# Changes to an antibody Fv against a Salinivibrio maltose acetyltransferase domain-containing protein

The starting design was an antibody Fv modelled against a largely helical surface of a maltose acetyltransferase domain-containing protein from Salinivibrio. All structures and binding outcomes here were computed, not measured.

Target sequence: MTEFEKMQRGLPYCPADQELTLFRYAARRLCQQFNRLDPEDASSLNIVTTKLFAHIGDNVEIDAPFFCHYGMNIGIGSNVSVGPNCTILDGAHVSVGDNVSIGPTLGSIPRAIAYYR

Starting design: VH: EVQLVESGGGLVQPGGSLRLSCAASGFTLSDLYMHWVRQAPGKGLEWVASISTEYDYTSYADSVKGRFTISADTSKNTAYLQMNSLRAEDTAVYYCARPSDDQIYVLWAIYLAYWGQGTLVTVSS VL: DIQMTQSPSSLSASVGDRVTITCRASQSIYEKSLAWYQQKPGKAPKLLIYSASTLQSGVPSRFSGSRSGTDFTLTISSLQPEDFATYYCQQSYRLLVLTFGQGTKVELK

Co-folded model of the target and the binder:
């Protein structure tokens, strides 16, 4: 069982694994692109967040800067607002439900900040 | 225009070696992202190997691991597949393929937008 | 390791028919990990659909893709003469690892 498979199943895993490290580098590049985009360029921002997250619903606004470890472990519902300086350390699955507002400077929470299902 | 051109196919005896090349043109990124996919006569598509020079990472199908080596020369915009210890079951058309530049940002979602026309490798006595 | 099983392995159809091809993943994968390809005899494969349901540029709108759980479906709403070909699904859920389904041949009835 690979470290990626362990992570996906919620088992203990080694974050220093090469496959996991490369996934984090790819997510960091997408976050860097997002954080450098013009905040008024909504279509480009949405393209990047669509590539970054496992799922993203409609009417989602995320204010830069934003950071996450993998992106692929994050699902975001619809009608979500995320203030600046949000960091999601998604070493496990993180779900942000519908109709959620996340305030600015919420940067150190290792799991989902708000959850509606 | 974007193009991928394979070369180096031919007839080789079991236990022999062959080196395939895939020359890419028309792409804007300096790093190479390349995949080899083969198709045995009358059979389906089988992934063989992948390389990303950006991440200095290679991967191989179990059927070729230890016998094949994928490599790249970014200065020539060319990827290579060194095939050693060839077997009859390696007989196939070998394609190189890759994503478009705007589809490379996600390493866990690979879409082969561009394909070469293939080069035939025949392994027989 | 994730395996992709296509069904049917072949089908016969007439021009104008609605054609449905299913690809089942051996475990749950993200929609973004799945693509569909068309291949005609003697030609390289052609990307039709990526991210399970997004049409590649230049692909006719009669092609569509969808997901239900671990089942992914390619649909041709009204089959055209140029659509007689073999179709493959492909997943890429792991880092730089690809797996193709075994293919589905669509033939003229």
């Amino acid at each position: 069982m690979t470290e990626f498979e362990k992570m996906q199943r919620g088992l203990p895993y080694c974050p220093a694994d090469q496959e996991l490290t490369l996934f984090r580098y790819a997510a960091r590049r997408l976050c860097q692109q997002f954080n450098r985009l013009d905040p008024e360029d909504a279509s480009s921002l949405n393209i990047v967040t669509t590539k970054l997250f496992a799922h993203i619903g409609d009417n989602v606004e995320i204010d830069a800067p934003f950071f996450c470890h993998y992106g692929m472990n994050i699902g975001i519902g619809s009608n979500v607002s995320v203030g600046p300086n949000c960091t999601i350390l998604d070493g496990a699955h993180v779900s942000v439900g519908d109709n959620v507002s996340i305030g600015p400077t919420l940067g150190s929470i290792p799991r989902a900040i708000a959850y509606y299902r | 225009e974007v193009q991928l051109v394979e070369s180096g196919g031919g007839l080789v005896q079991p236990g022999g070696s062959l080196r395939l090349s895939c020359a890419a043109s028309g792409f804007t990124l300096s790093d190479l992202y390349m995949h080899w996919v083969r198709q045995a006569p009358g059979k389906g598509l089988e992934w063989v190997a992948s390389i990303s020079t950006e991440y200095d990472y290679t991967s191989y199908a179990d059927s070729v691991k230890g016998r094949f080596t994928i490599s790249a020369d970014t200065s020539k915009n060319t990827a290579y597949l060194q095939m050693n210890s060839l077997r009859a079951e390696d007989t196939a058309v070998y394609y190189c393929a890759r994503p478009s530049d705007d589809q490379i940002y996600v390493l866990w979602a690979i879409y082969l937008a561009y394909w070469g026309q293939g080069t035939l490798v025949t392994v027989s006595s | 390791d994730i395996q992709m099983t296509q069904s049917p392995s072949s089908l016969s159809a007439s021009v104008g028919d609605r054609v449905t091809i299913t690809c089942r993943a051996s475990q749950s994968i993200y929609e973004k990990s799945l693509a569909w390809y068309q291949q005609k005899p003697g030609k390289a494969p052609k990307l039709l659909i990526y991210s399970a349901s997004t049409l590649q540029s230049g692909v006719p709108s009669r092609f569509s893709g969808s997901r239900s759980g671990t089942d992914f479906t390619l649909t041709i709403s009204s089959l055209q003469p140029e659509d007689f070909a073999t179709y493959y699904c492909q997943q890429s859920y792991r880092l730089l690892v690809l797996t193709f389904g075994q293919g589905t041949k669509v033939e003229l009835k």

Binder residues are marked HC (heavy chain) or LC (light chain), and unmarked residues belong to the target. Numbering is sequential along each chain, not by an antibody scheme.

CDR-H2 lay along the helix carrying Leu22, Tyr25 and Arg29, while CDR-H3 reached from that helix to Lys51 and Met72. CDR-L1 met the backbone around Phe53, and CDR-L3 sat against Phe4 and Glu19. Each candidate was made from the best design so far, called the template.

## LC Arg94→Lys

LC Arg94, in CDR-L3, rested against Thr2 and Phe4 and formed a salt bridge with Glu19. The predicted binding call for lysine was a large loss. The candidate could not be placed reliably. Lysine kept the charge, so arginine's reach and flat guanidinium group probably mattered.

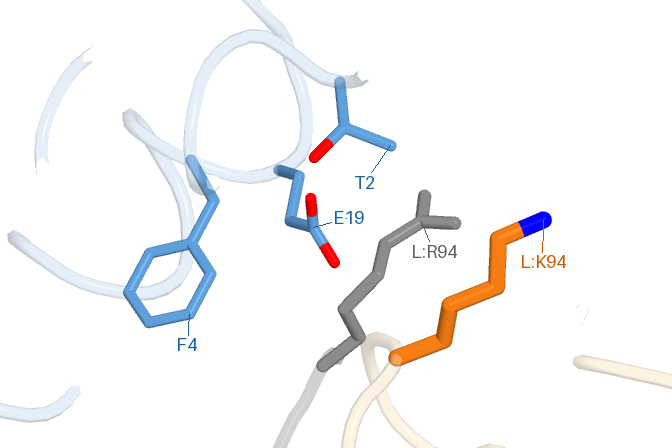
LC Arg94→Lys with Thr2, Phe4 and Glu19, showing the old side chain in gray, the new in orange and target residues in blue. Dashes in these pictures mark polar contacts in a single prediction; the discussion ignores those that don't recur across predictions.

## HC Tyr105→Met

HC Tyr105, in CDR-H3, leaned on Leu30. Methionine left predicted affinity about the same, and the template was kept. The new side chain lay against Lys51, while HC Tyr55 picked up Arg29. These contacts may have offset the one given up.

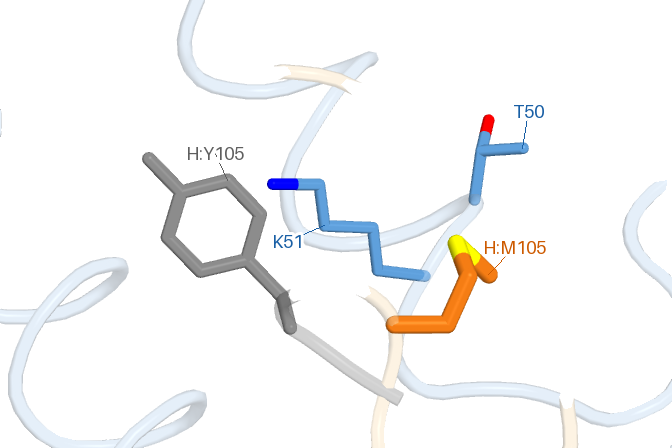
HC Tyr105→Met near Thr50 and Lys51, with the old binder overlaid on the new pose.

## LC Arg94→Pro

Proline next replaced the arginine that touched Thr2, Phe4 and Glu19. This candidate was predicted to associate far less readily than the template. No dependable pose emerged. Proline cannot form the salt bridge and may also have distorted CDR-L3.

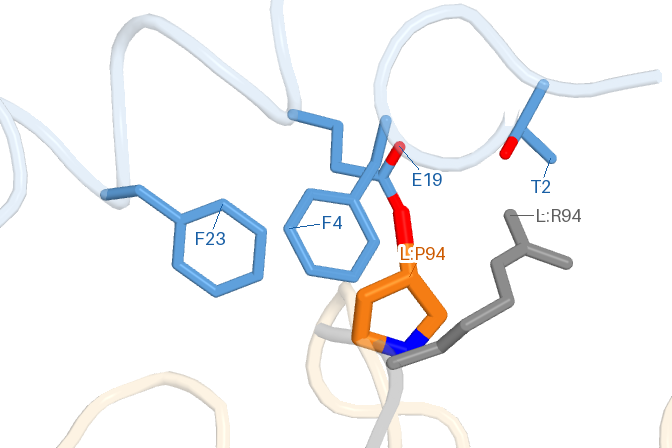
LC Arg94→Pro with Thr2, Phe4, Glu19 and Phe23.

## HC Tyr105→Lys

Lysine took the place of the tyrosine lying on Leu30. For the modelled complex, this change was strongly affinity-reducing. The binder's placement became uncertain. Since methionine had been tolerated, the likely problem was a positive charge near nonpolar Leu30 and positive Lys51.

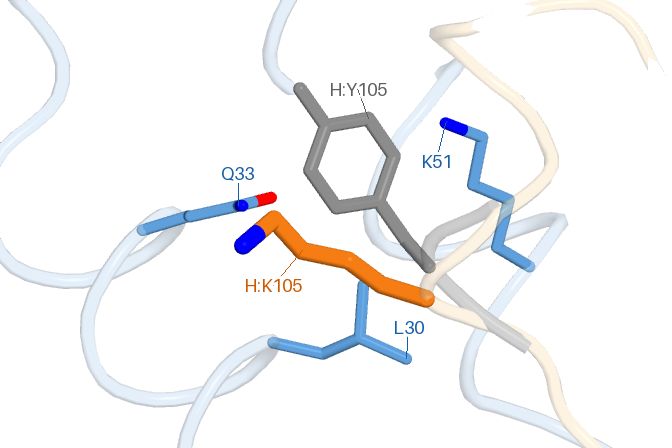
HC Tyr105→Lys with Leu30, Gln33 and Lys51.

## HC Tyr55→Phe

HC Tyr55, in CDR-H2, sat against Leu22 and Tyr25. The computed binding call for phenylalanine was a gain, and the candidate became the template. The ring kept both contacts and added Ala26. Elsewhere, HC Asp102 formed a salt bridge with Lys51, and HC Tyr105 took over from HC Glu54 in packing against Arg29. Removing the hydroxyl probably let the ring settle better on this nonpolar stretch of helix.

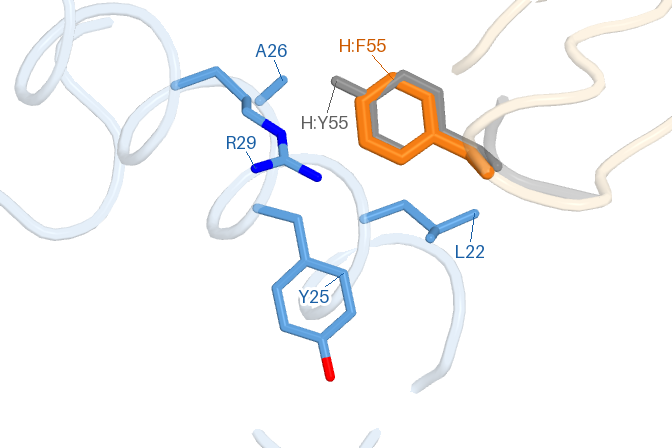
HC Tyr55→Phe with Leu22, Tyr25, Ala26 and Arg29.

## LC Tyr30→Trp

LC Tyr30, in CDR-L1, touched Ala54 and Met72 and hydrogen-bonded to Gln8, Asn73 and the Met72 backbone. Tryptophan sharply lowered predicted affinity. There was no trustworthy pose to inspect, but the larger ring may have crowded the site, and it lacked tyrosine's hydroxyl.

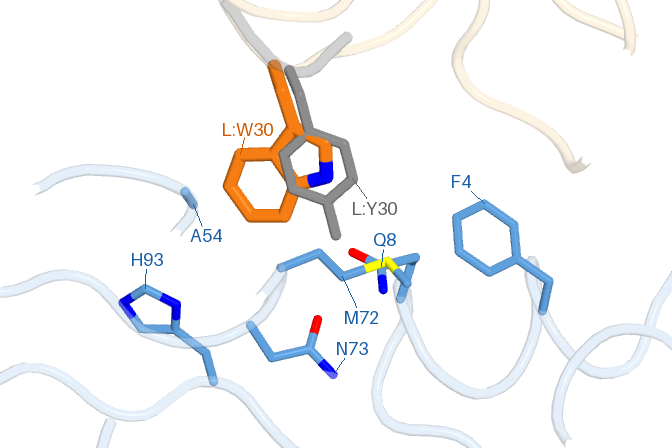
LC Tyr30→Trp with Phe4, Gln8, Ala54, Met72, Asn73 and His93.

## HC Asp102→Ala

HC Asp102, in CDR-H3, held Lys51 through a salt bridge and a hydrogen bond from its own backbone. The alanine candidate was expected to bind far less readily than the template. The backbone bond survived and HC Tyr105 reached Gln33, but the salt bridge was gone. That suggested the charge pairing was the valuable part.

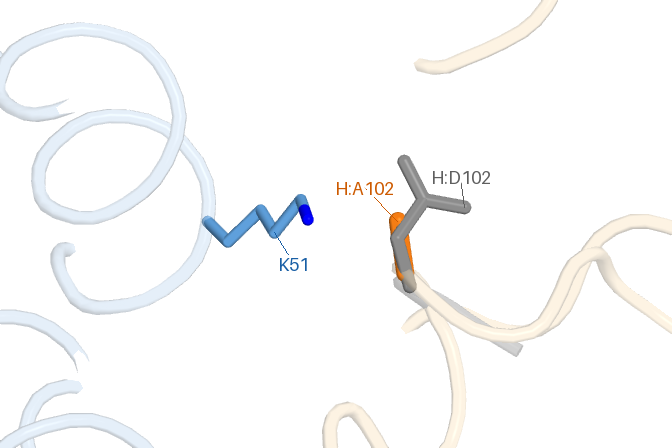
HC Asp102→Ala with Lys51.

## HC Tyr105→Met, revisited

HC Tyr105 now touched Ala26, Arg29 and Leu30. In this complex, methionine was predicted to be affinity-reducing. It only grazed Lys51. The HC Asp102 salt bridge disappeared, as did the contacts of HC Trp108 with Phe53 and LC Tyr93 with Phe4, although LC Lys32 and LC Arg94 gained contacts. The same change had been about neutral earlier, possibly because the tyrosine then had less to lose.

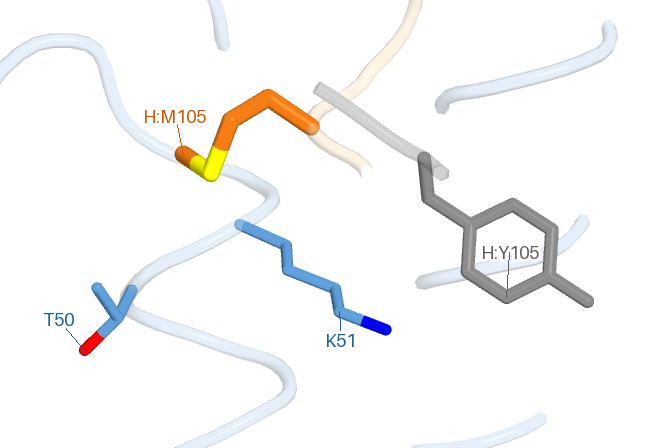
HC Tyr105→Met beside Thr50 and Lys51, with the old binder superimposed on the new pose.

## LC Tyr30→Asn

Asparagine replaced the tyrosine that contacted Gln8, Ala54, Met72 and Asn73. The predicted binding call was a gain, and the change joined HC Phe55 in the template. LC Asn30 hydrogen-bonded to the Ala54 backbone, and LC Lys32 gained a bond to the Lys51 backbone. HC Phe55 traded Leu22 for Arg29, HC Leu107 traded Phe23 for Leu22, and HC Trp108 left Phe53. A small polar residue may have let CDR-L1 fit the target's backbone more closely.

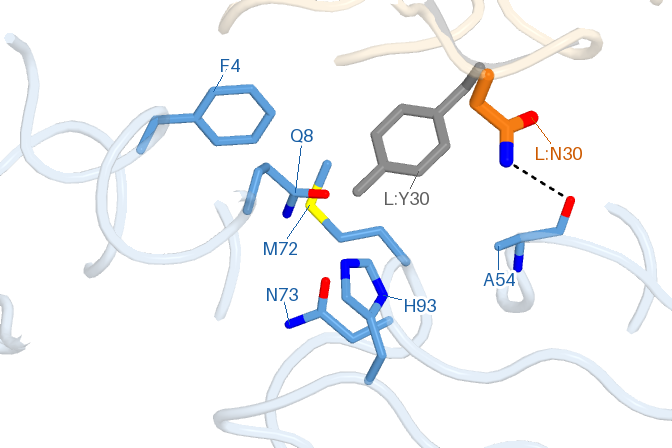
LC Tyr30→Asn with Phe4, Gln8, Ala54, Met72, Asn73 and His93.

## LC Leu95→Glu

LC Leu95, in CDR-L3, nestled among Glu19, Leu22 and Phe23, with its backbone hydrogen-bonded to Glu19. Glutamate greatly lowered computed affinity. It merely brushed Glu19, and the newly gained contacts of HC Phe55 and LC Lys32 were lost. A carboxylate probably suited neither the hydrophobic patch nor the like charge beside it.

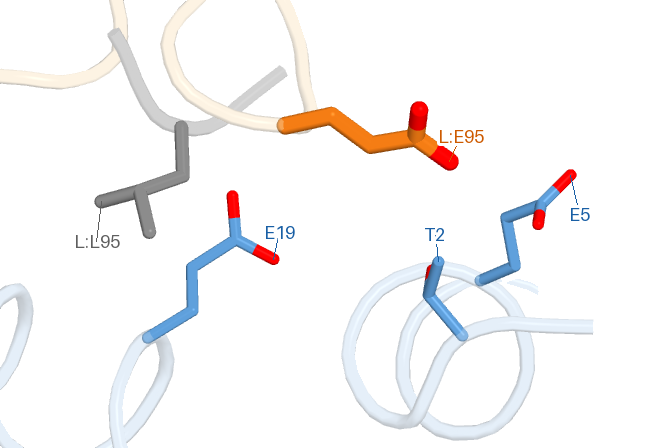
LC Leu95→Glu near Thr2, Glu5 and Glu19, with the old binder overlaid on the new pose.

## HC Tyr57→Asp

HC Tyr57, in CDR-H2, covered Leu22. With aspartate there, the binder was predicted to associate much less readily than the template. Its position on the target was unresolved. A short, charged side chain was presumably a poor substitute for a ring against leucine.

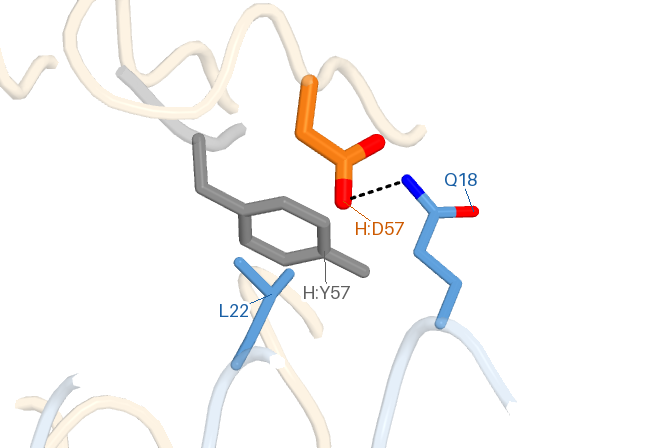
HC Tyr57→Asp with Gln18 and Leu22.

## LC Asn30→Leu

LC Asn30 hydrogen-bonded to the Ala54 backbone. Leucine, similar in size but nonpolar, was an affinity-reducing change in the modelled complex. It touched Ala54 without that bond. LC Lys32 lost its bond to Lys51 and HC Tyr105 left Arg29, although CDR-H2 gained packing. Asparagine's advantage therefore seemed to involve hydrogen bonding as well as size.

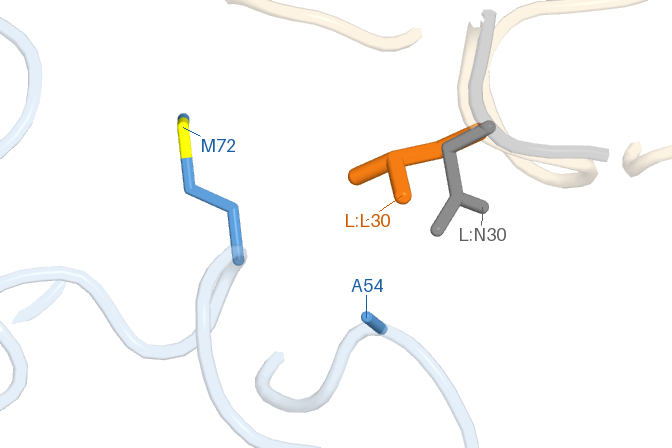
LC Asn30→Leu with Ala54 and Met72.

## HC Leu107→Ile

HC Leu107, in CDR-H3, lay against Leu22 and Ala26. The computed binding call for isoleucine was a loss. It kept both contacts and added Phe23, and HC Glu54 regained packing against Arg29, so the contacts did not explain the result. Branching nearer the backbone may have strained the loop.

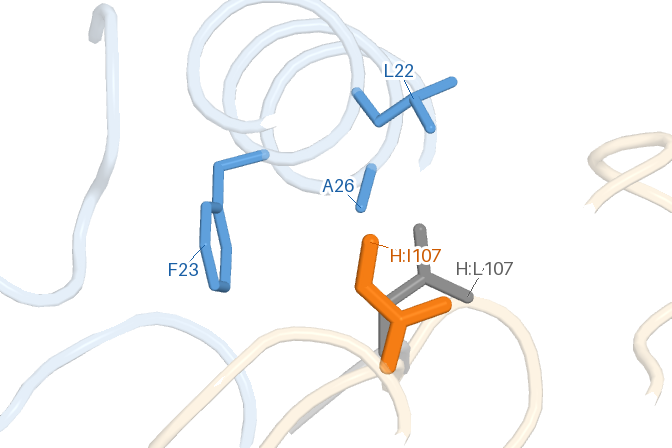
HC Leu107→Ile with Leu22, Phe23 and Ala26.

## HC Asp101→Gln

HC Asp101, in CDR-H3, made no lasting contact with the target. Glutamine raised predicted affinity, and the change was kept. It made no consistent contact either, but HC Tyr57 gained Gln18 and HC Leu107 shifted from Leu22 to Phe23. The effect was probably indirect, perhaps through the loop's shape or charge.

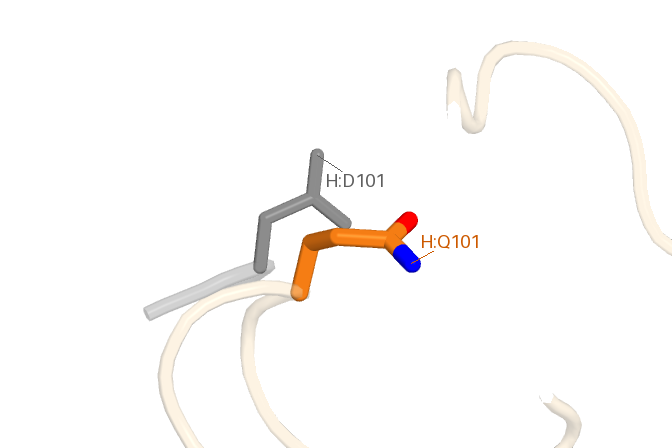
HC Asp101→Gln, with no target residue near enough to be drawn.

## HC Tyr55→Phe / HC Asp101→Gln / LC Tyr30→Asn

The best design overall carried these three changes. It was predicted to bind far better than the starting design, and its interface was modelled with confidence.

Final design: VH: EVQLVESGGGLVQPGGSLRLSCAASGFTLSDLYMHWVRQAPGKGLEWVASISTEFDYTSYADSVKGRFTISADTSKNTAYLQMNSLRAEDTAVYYCARPSQDQIYVLWAIYLAYWGQGTLVTVSS VL: DIQMTQSPSSLSASVGDRVTITCRASQSINEKSLAWYQQKPGKAPKLLIYSASTLQSGVPSRFSGSRSGTDFTLTISSLQPEDFATYYCQQSYRLLVLTFGQGTKVELK

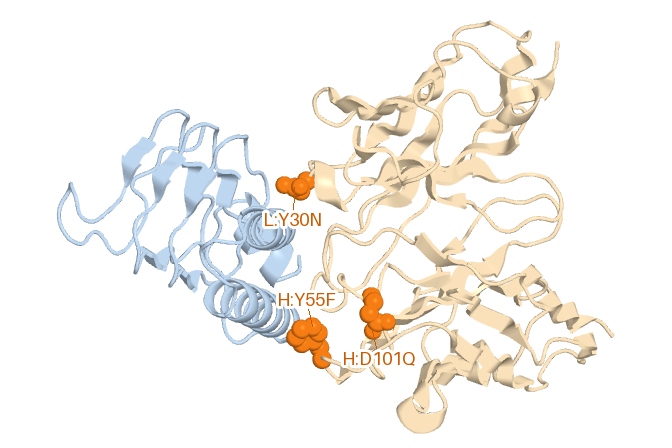
The final complex, with the target in pale blue, the binder in pale orange and the changed side chains as orange spheres.

## What the predictions favored on this target

Along the helix from Leu22 to Leu30, the predictions favored aromatic and nonpolar side chains: HC Phe55, HC Tyr57, HC Tyr105, HC Leu107 and LC Leu95. Around that patch they favored matched charges, with LC Arg94 facing Glu19 and HC Asp102 facing Lys51. Small, polar LC Asn30 suited the backbone at Ala54, and glutamine was preferred to aspartate at HC position 101, just outside the interface.

Other contacts were never tested by a change: HC Glu54 with Arg29, HC Val106 with Lys51, HC Trp108 with Phe23 and Met72, LC Tyr93 with Phe4 and Gln8, and LC Lys32 with the backbone around Lys51.

The predictions argued against putting charge on the hydrophobic patch, removing the salt bridges to Glu19 or Lys51, and placing tryptophan or leucine at LC position 30. Even close substitutes were disfavored when lysine replaced LC Arg94 or isoleucine replaced HC Leu107.